# Tuning an antibody against a DUF3850 domain-containing protein

The target is a DUF3850 domain-containing protein, possibly just one domain of it. Its site spans a helix, the following loop and nearby strands, mixing charged and nonpolar side chains.

Target sequence: MREVKKKILPKYFEAVIHDKKKFEIRKDEDNLQKGDVLILKEWDGEKYTGRETSRRIEYVLRNVPEYGLMSGYVIAGW

Starting antibody Fv: VH: QVQLQQSGPRLVRPSQTLSLTCAISGDSISNRLSSWSWIRQSPSRGLEWLGRTFLLGTWENDYAVSVKSRITVNPDTSRNQFTLQLNSVTPEDTALYYCARIDYSLGSSSSGFDYWGQGTLVTVSS VL: QSALTQPASVSGSPGQSITISCTGTSSDIGAYDRVSWYQQHPDKAPKVLLYEVSKRASGVSSRFSGSKSGNTASLTISGLQAEDQADYHCSSFAKTELYVFGGGTKLTVL

Co-folded model of the target and the binder:
């Protein structure tokens, strides 16, 4: 099990904590995989707010530029 | 300190609507890091989550499958409270009803149900 | 169906440790680290003891601890005291049901 930390803006943080936003779109700099834990740290554009939440990745969609996902990006779902 | 104070009738006739109110002090119903739930307890089913309301851009609701056809949970921002309406009740809806909060500001996922109302025993009978 | 299973009752003597189990499925306890435990004394509302499997709520004694393995969560109460006599409920986040509870466990301190 690996933990990967990512910044998230307040409005998306709120959607995640209410379990409405169940995915992240990220440049795949960390080779995200099923079973990895995303640590989503709220960042207001200038600093970390001190809030965070975690989600375990259940599925990663990659290599689908024909569906509009830019090459090198992934969708990690939980 | 957060407090949840319940009110509403304790006797409801079958086929009528059960209505309860939960008044909030020490927090705002519009707090975007909180959600506001109704939970009931009976000897036969134990604790049962019924539904919630919360603010995410607009007011949102989620309801338990077992009651989703009959339940409405509404915020009242002017009175800092929220309500439960459960339509078409039967004696099987007899239970001790609680309102409860989940707060996200203190943890990485959620606090669980950290504050509960005092409980309202609602009897559904002729 | 996704209801969590707890023993109906457990008992212990003052000073002992006891453990209460809470068994769910791969769609609730097994999928998330979002288990909570509640203590309920007679005629009182439940009071949260633990959240996120093992984190203690504010003001809760370190005698209360939690863990999980696979689809089963556990509450352990060490140094059992008379005031621990109460009902104990577990809950978990679940994929479709959102919040599910166990049937509750009555703890008797003898």

Antibody residues are marked HC (heavy chain) or LC (light chain), and unmarked residues are the target's. Numbering is sequential along each chain. All structures and binding outcomes here are computed predictions about the interface, with no experiments behind them.

At the start, the HC loops cover the target helix from E14 to H18 and reach K20 and R51, while the LC meets D19 and R56.

## 1. What do HC F to I at position 54 and L to S at position 56 do?

They bring a large predicted loss of affinity, so the starting design stays. In CDR-H2, HC F54 rests against H18 and K20, and HC L56 against E14, A15 and K20. The variant cannot be placed reliably on the target. Smaller side chains probably cover this patch less well, though neither mutation is tested alone.

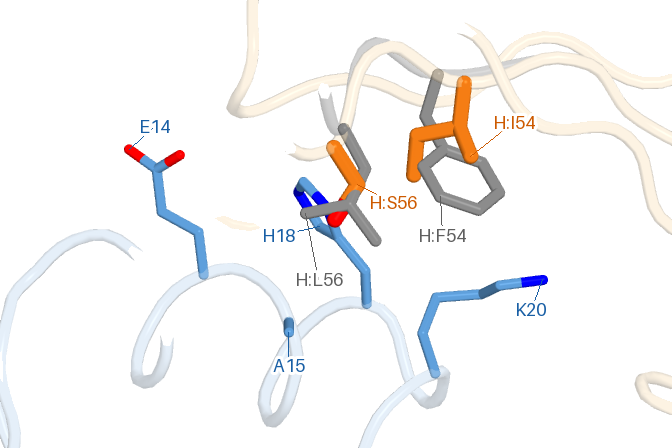
HC F to I at position 54 and L to S at position 56, with old side chains gray, new ones orange, and target E14, A15, H18 and K20 blue. Throughout, dashed lines are the polar contacts of just the one model drawn; the text goes by what most predictions agree on, which may be fewer bonds.

## 2. How about HC L to Y at position 33 with LC D to N at position 28?

This pair is expected to enhance affinity greatly. In CDR-H1, HC L33 lies against I17 and R51. Tyrosine keeps those contacts, extends to F13, E14 and E42, and hydrogen bonds to the glutamates. A ring tipped with a hydroxyl seems well suited to this partly nonpolar, partly charged surface.

LC position 28, in CDR-L1, has no lasting target contact in either form, making tyrosine the likelier cause. Both mutations carry forward as the best design so far.

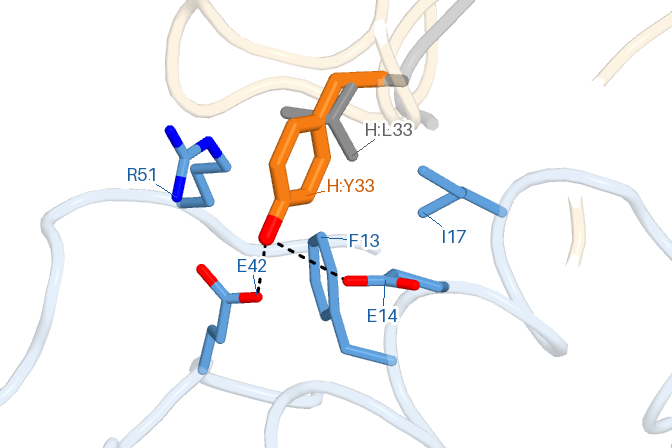
HC L to Y at position 33, beside target F13, E14, I17, E42 and R51.

## 3. What follows from HC L to V at position 55 and N to G at position 61?

Predicted affinity is essentially unchanged, and neither CDR-H2 mutation is kept. HC position 55 only grazes H18 with either side chain, and HC position 61 has no stable partner on the target, which may explain the tolerance.

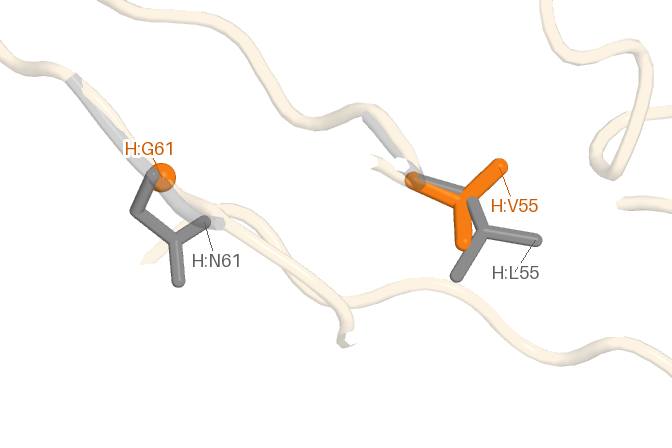
HC L to V at position 55 and N to G at position 61, with no target residue near enough to draw.

## 4. How do HC S to L at position 35 and Y to F at position 104 fare?

The predicted loss is large, and both are dropped. In CDR-H3, HC Y104 touches I17 and H18 and hydrogen bonds to the I17 backbone. Phenylalanine, lacking the hydroxyl, only rests on I17. In CDR-H1, HC L35 presses on H18, which serine merely brushes.

Elsewhere, HC Y33 loses its hydrogen bond to E14, while HC R52 trades its closeness to K20 for a salt bridge with D19. Added bulk near H18 may shift the fit, but the mutations' effects cannot be separated.

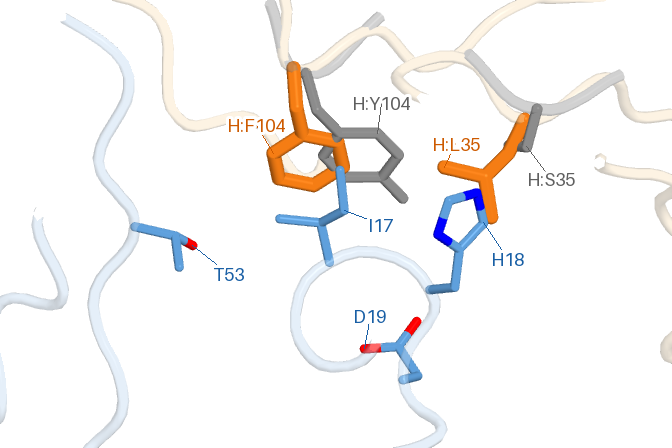
HC S to L at position 35 and Y to F at position 104, with target I17, H18, D19 and T53.

## 5. What happens with HC Y to L at position 33 and LC Y to F at position 32?

The variant is expected to reduce affinity and is set aside. Leucine retains only R51 from the patch that HC Y33 covers. In CDR-L1, LC F32 gives up a faint touch on R56. HC Y104 also loses its hydrogen bond, while HC S109 gains one to R55. The shrunken contact at HC position 33 is the most plausible cause.

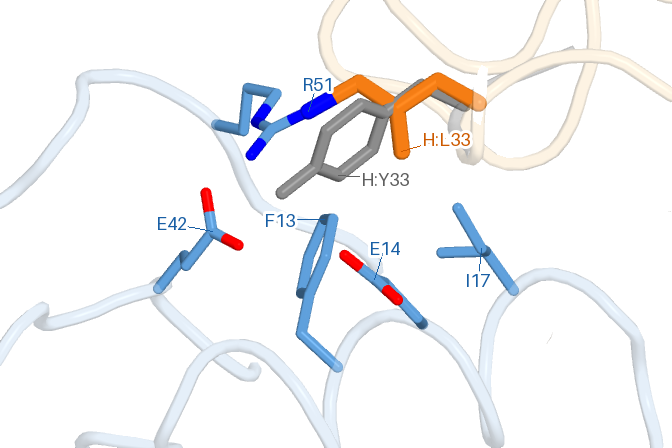
HC Y to L at position 33, near target F13, E14, I17, E42 and R51.

## 6. What about HC R to K at position 32 and S to K at position 35?

A large predicted loss rules out this CDR-H1 pair. HC R32 forms a salt bridge with E14 and a backbone hydrogen bond to H18, while HC S35 skims H18. The variant has no dependable modelled position. Lysine may not reproduce arginine's geometry, or a long charged side chain may fit poorly in place of serine.

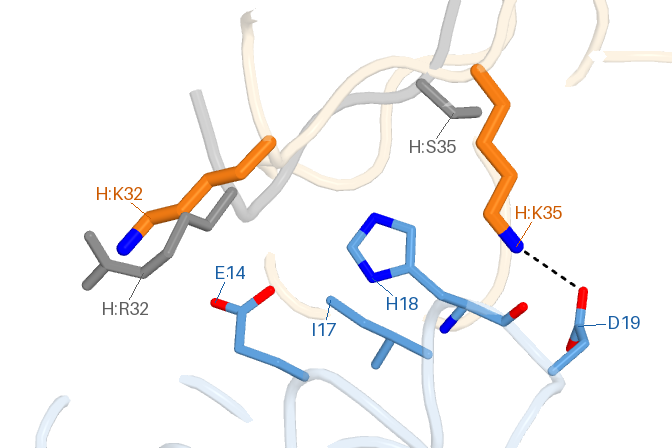
HC R to K at position 32 and S to K at position 35, with target E14, I17, H18 and D19.

## 7. Where do HC R to T at position 32 and F to T at position 54 lead?

They are expected to reduce affinity sharply, and neither is retained. Threonine lacks both the charge that HC R32 offers E14 and the ring that HC F54 lays against H18 and K20. Weakening both loops' hold on the site could explain the result, though the new arrangement is too uncertain to interpret.

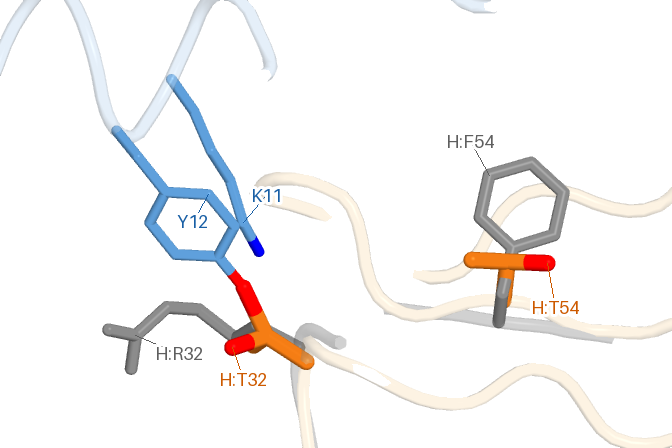
HC R to T at position 32 and F to T at position 54, with the old binder laid onto the new pose and target K11 and Y12 drawn.

## 8. What comes of HC S to D at position 34 and S to E at position 105?

The result is a predicted loss, so the serines stay. HC position 34, in CDR-H1, grazes H18 before and after, and HC position 105, in CDR-H3, loses a marginal contact with R51. These contacts explain little, although extra negative charge near the target's acidic residues might be unfavorable.

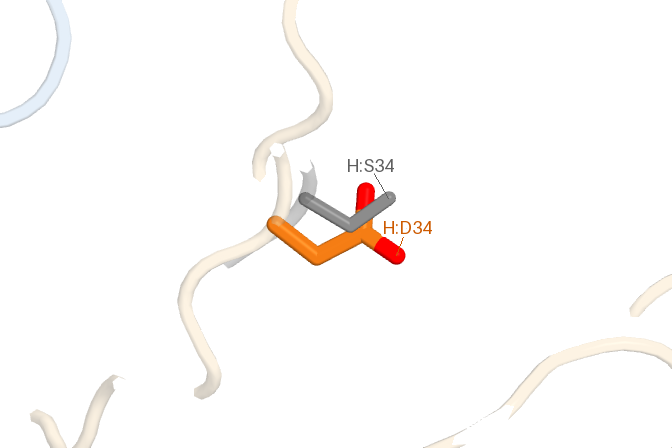
HC S to D at position 34, with no target residue close enough to show.

## 9. What if HC Y to L at position 33 comes with LC F to Y at position 93?

Predicted affinity falls, and the best design so far stands. HC L33 again holds only R51, and LC D33 loses its salt bridge to R56. In CDR-L3, either ring at LC position 93 sits against D19, which points to removal of the HC tyrosine as the likelier cost.

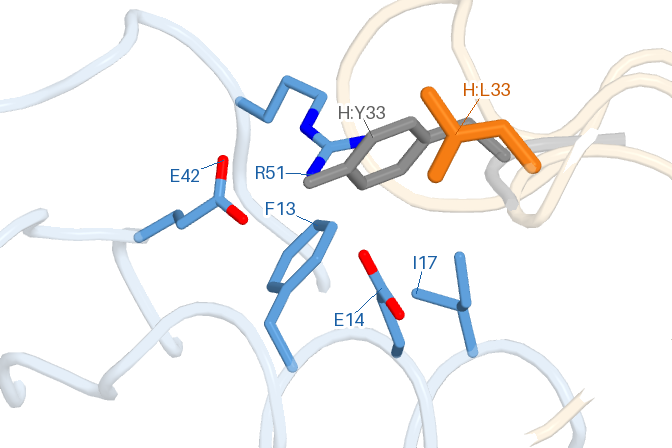
HC Y to L at position 33, shown with target F13, E14, I17, E42 and R51.

## 10. How do HC R to K at position 52 and L to R at position 56 play out?

They give a large predicted loss and are discarded. HC R52 hydrogen bonds to the H18 backbone close to the positive K20, and HC L56 covers E14, A15 and K20. No trustworthy placement emerges for the variant. Another positive charge in CDR-H2 could repel K20, and the shorter lysine might miss the backbone bond.

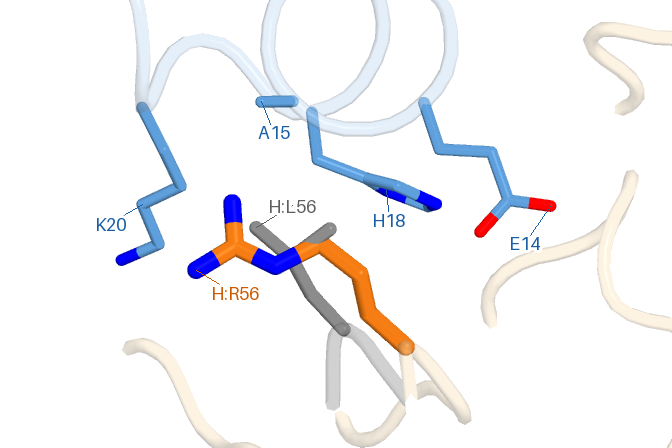
HC L to R at position 56, beside target E14, A15, H18 and K20.

## 11. What is the effect of HC T to R at position 58 with LC Y to S at position 32?

It is a predicted gain, and both mutations join the best design so far. HC position 58, in CDR-H2, makes no persistent contact either way, and LC position 32 still just brushes R56. The contacts do not explain the gain. Indeed, the HC Y104 hydrogen bond to I17 and the LC D33 salt bridge to R56 disappear, suggesting that neither is essential.

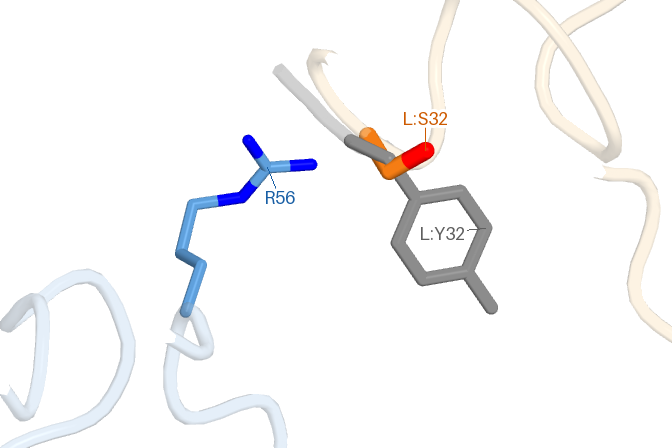
LC Y to S at position 32, next to target R56.

## 12. How does HC Y to L at position 33 combine with HC G to E at position 57?

Together they are expected to reduce affinity substantially, so neither goes forward. Leucine once more narrows the tyrosine's broad contact to R51. HC E57 gains a salt bridge to K11, which apparently cannot compensate. Replacing glycine might also strain CDR-H2.

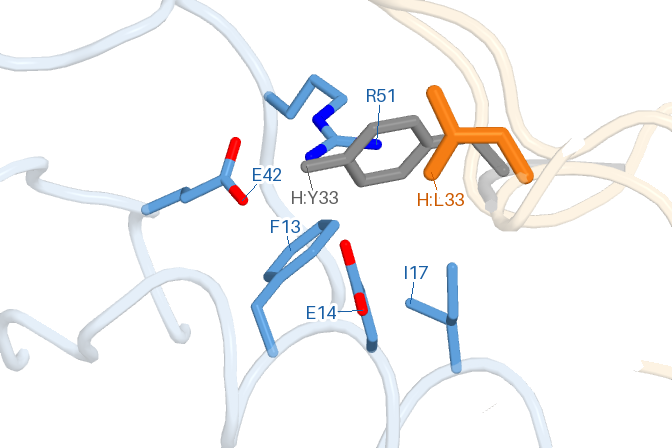
HC Y to L at position 33, among target F13, E14, I17, E42 and R51.

## 13. What do HC G to V at position 112 and LC A to Y at position 31 bring?

They are expected to enhance affinity, and this variant becomes the best design so far. In CDR-L1, LC Y31 keeps alanine's backbone hydrogen bond to R56 and adds contact with E58 and W78. HC position 112, in CDR-H3, remains without a steady partner, and HC Y33 no longer lies against E42. The added aromatic surface probably accounts for the gain, though valine could help indirectly.

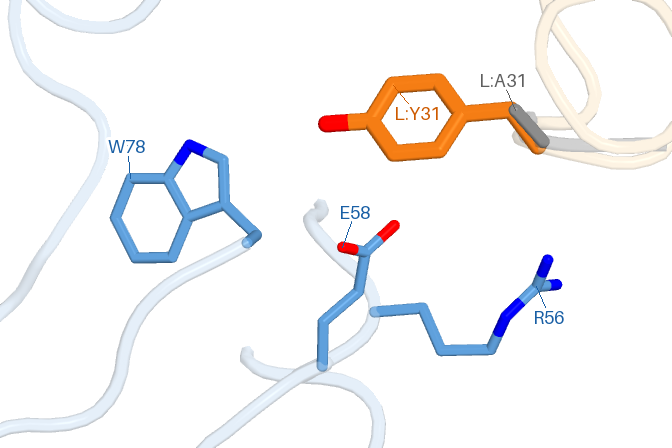
LC A to Y at position 31, with target R56, E58 and W78.

## 14. How about HC R to E at position 32 with LC Y to G at position 31?

A large predicted loss follows, and both are rejected. HC E32 keeps the backbone bond to H18 but faces E14 with a like charge instead of a salt bridge. LC G31 loses hold of R56, E58 and W78, and LC G30 loses its backbone bond to R56. Repulsion and lost packing plausibly outweigh the restored salt bridge between LC D33 and R56.

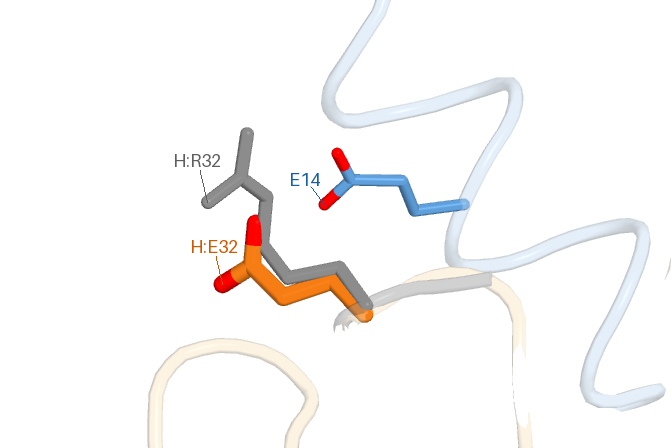
HC R to E at position 32, facing target E14.

## 15. What do HC Y to L at position 33 and LC F to Y at position 93 do in this background?

The pair again gives a predicted loss and is left out. HC L33 touches I17 and R51 but lacks tyrosine's reach to F13 and E14 and its hydrogen bonds, here to E42 and R51. LC Y93 stays against D19, so the HC mutation again looks the more costly.

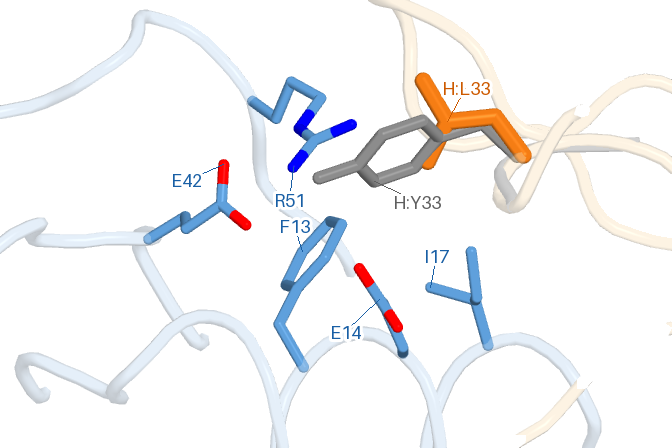
HC Y to L at position 33, alongside target F13, E14, I17, E42 and R51.

## 16. What results from HC Y to Q at position 33 and LC R to D at position 34?

This variant is expected to reduce affinity greatly and is not adopted. Glutamine can hydrogen bond but has no ring to cover F13, E14, I17 and R51. In CDR-L1, LC R34 forms a salt bridge with D19, despite lying near R55, and aspartate could repel that partner. Either may matter, as the variant's placement is unreliable.

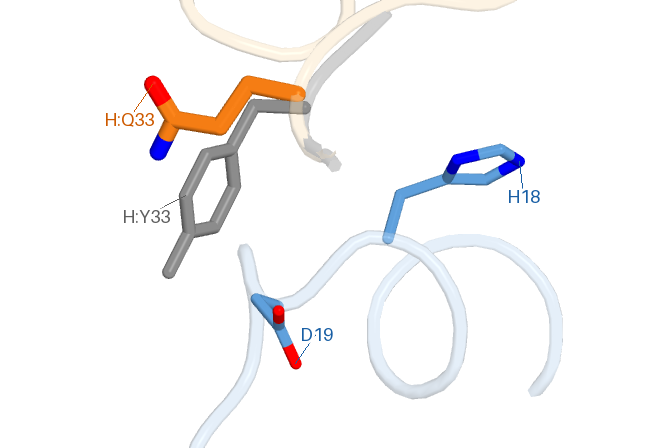
HC Y to Q at position 33, with the old binder laid onto the new pose and target H18 and D19 drawn.

## Which design comes out best?

Variant 13 does, with a confidently modelled interface and a large predicted gain over the start. Its HC carries L to Y at position 33, T to R at position 58 and G to V at position 112. Its LC carries D to N at position 28, A to Y at position 31 and Y to S at position 32.

Final sequence: VH: QVQLQQSGPRLVRPSQTLSLTCAISGDSISNRYSSWSWIRQSPSRGLEWLGRTFLLGRWENDYAVSVKSRITVNPDTSRNQFTLQLNSVTPEDTALYYCARIDYSLGSSSSVFDYWGQGTLVTVSS VL: QSALTQPASVSGSPGQSITISCTGTSSNIGYSDRVSWYQQHPDKAPKVLLYEVSKRASGVSSRFSGSKSGNTASLTISGLQAEDQADYHCSSFAKTELYVFGGGTKLTVL

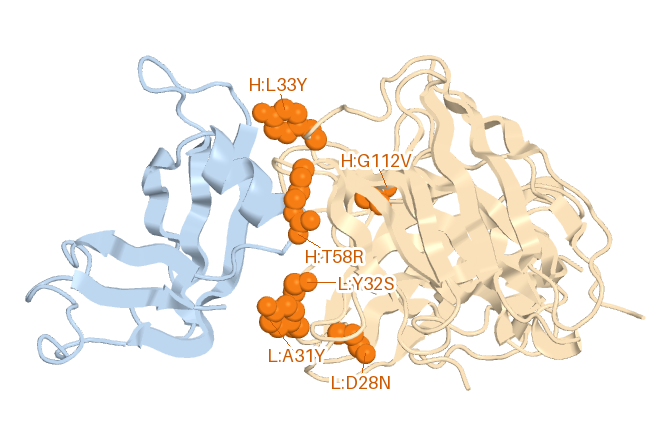
The whole final complex, with the target pale blue, the binder pale orange and side chains that differ from the start as orange spheres.

## What does this target want from a binder?

Every variant pairs mutations, so individual roles are inferred. The predictions favor broad coverage of the helix and its neighbors: tyrosine at HC position 33 for packing and hydrogen bonds, arginine at HC position 32 opposite E14, and large nonpolar side chains like HC F54 and HC L56 beside K20. They also favor keeping HC R52 at the H18 backbone and HC Y104 against I17 and H18.

On the LC, they favor an aromatic side chain at position 31 reaching E58 and W78, with LC R34 and LC F93 meeting D19. Salt bridges from HC D62 to K20 and LC K95 to E58 complete the modelled interface but are untested.

The predictions argue against shrinking the main packing residues, reversing the charges facing E14 or D19, enlarging HC S35, adding positive charge beside K20, or making HC positions 34 and 105 both acidic.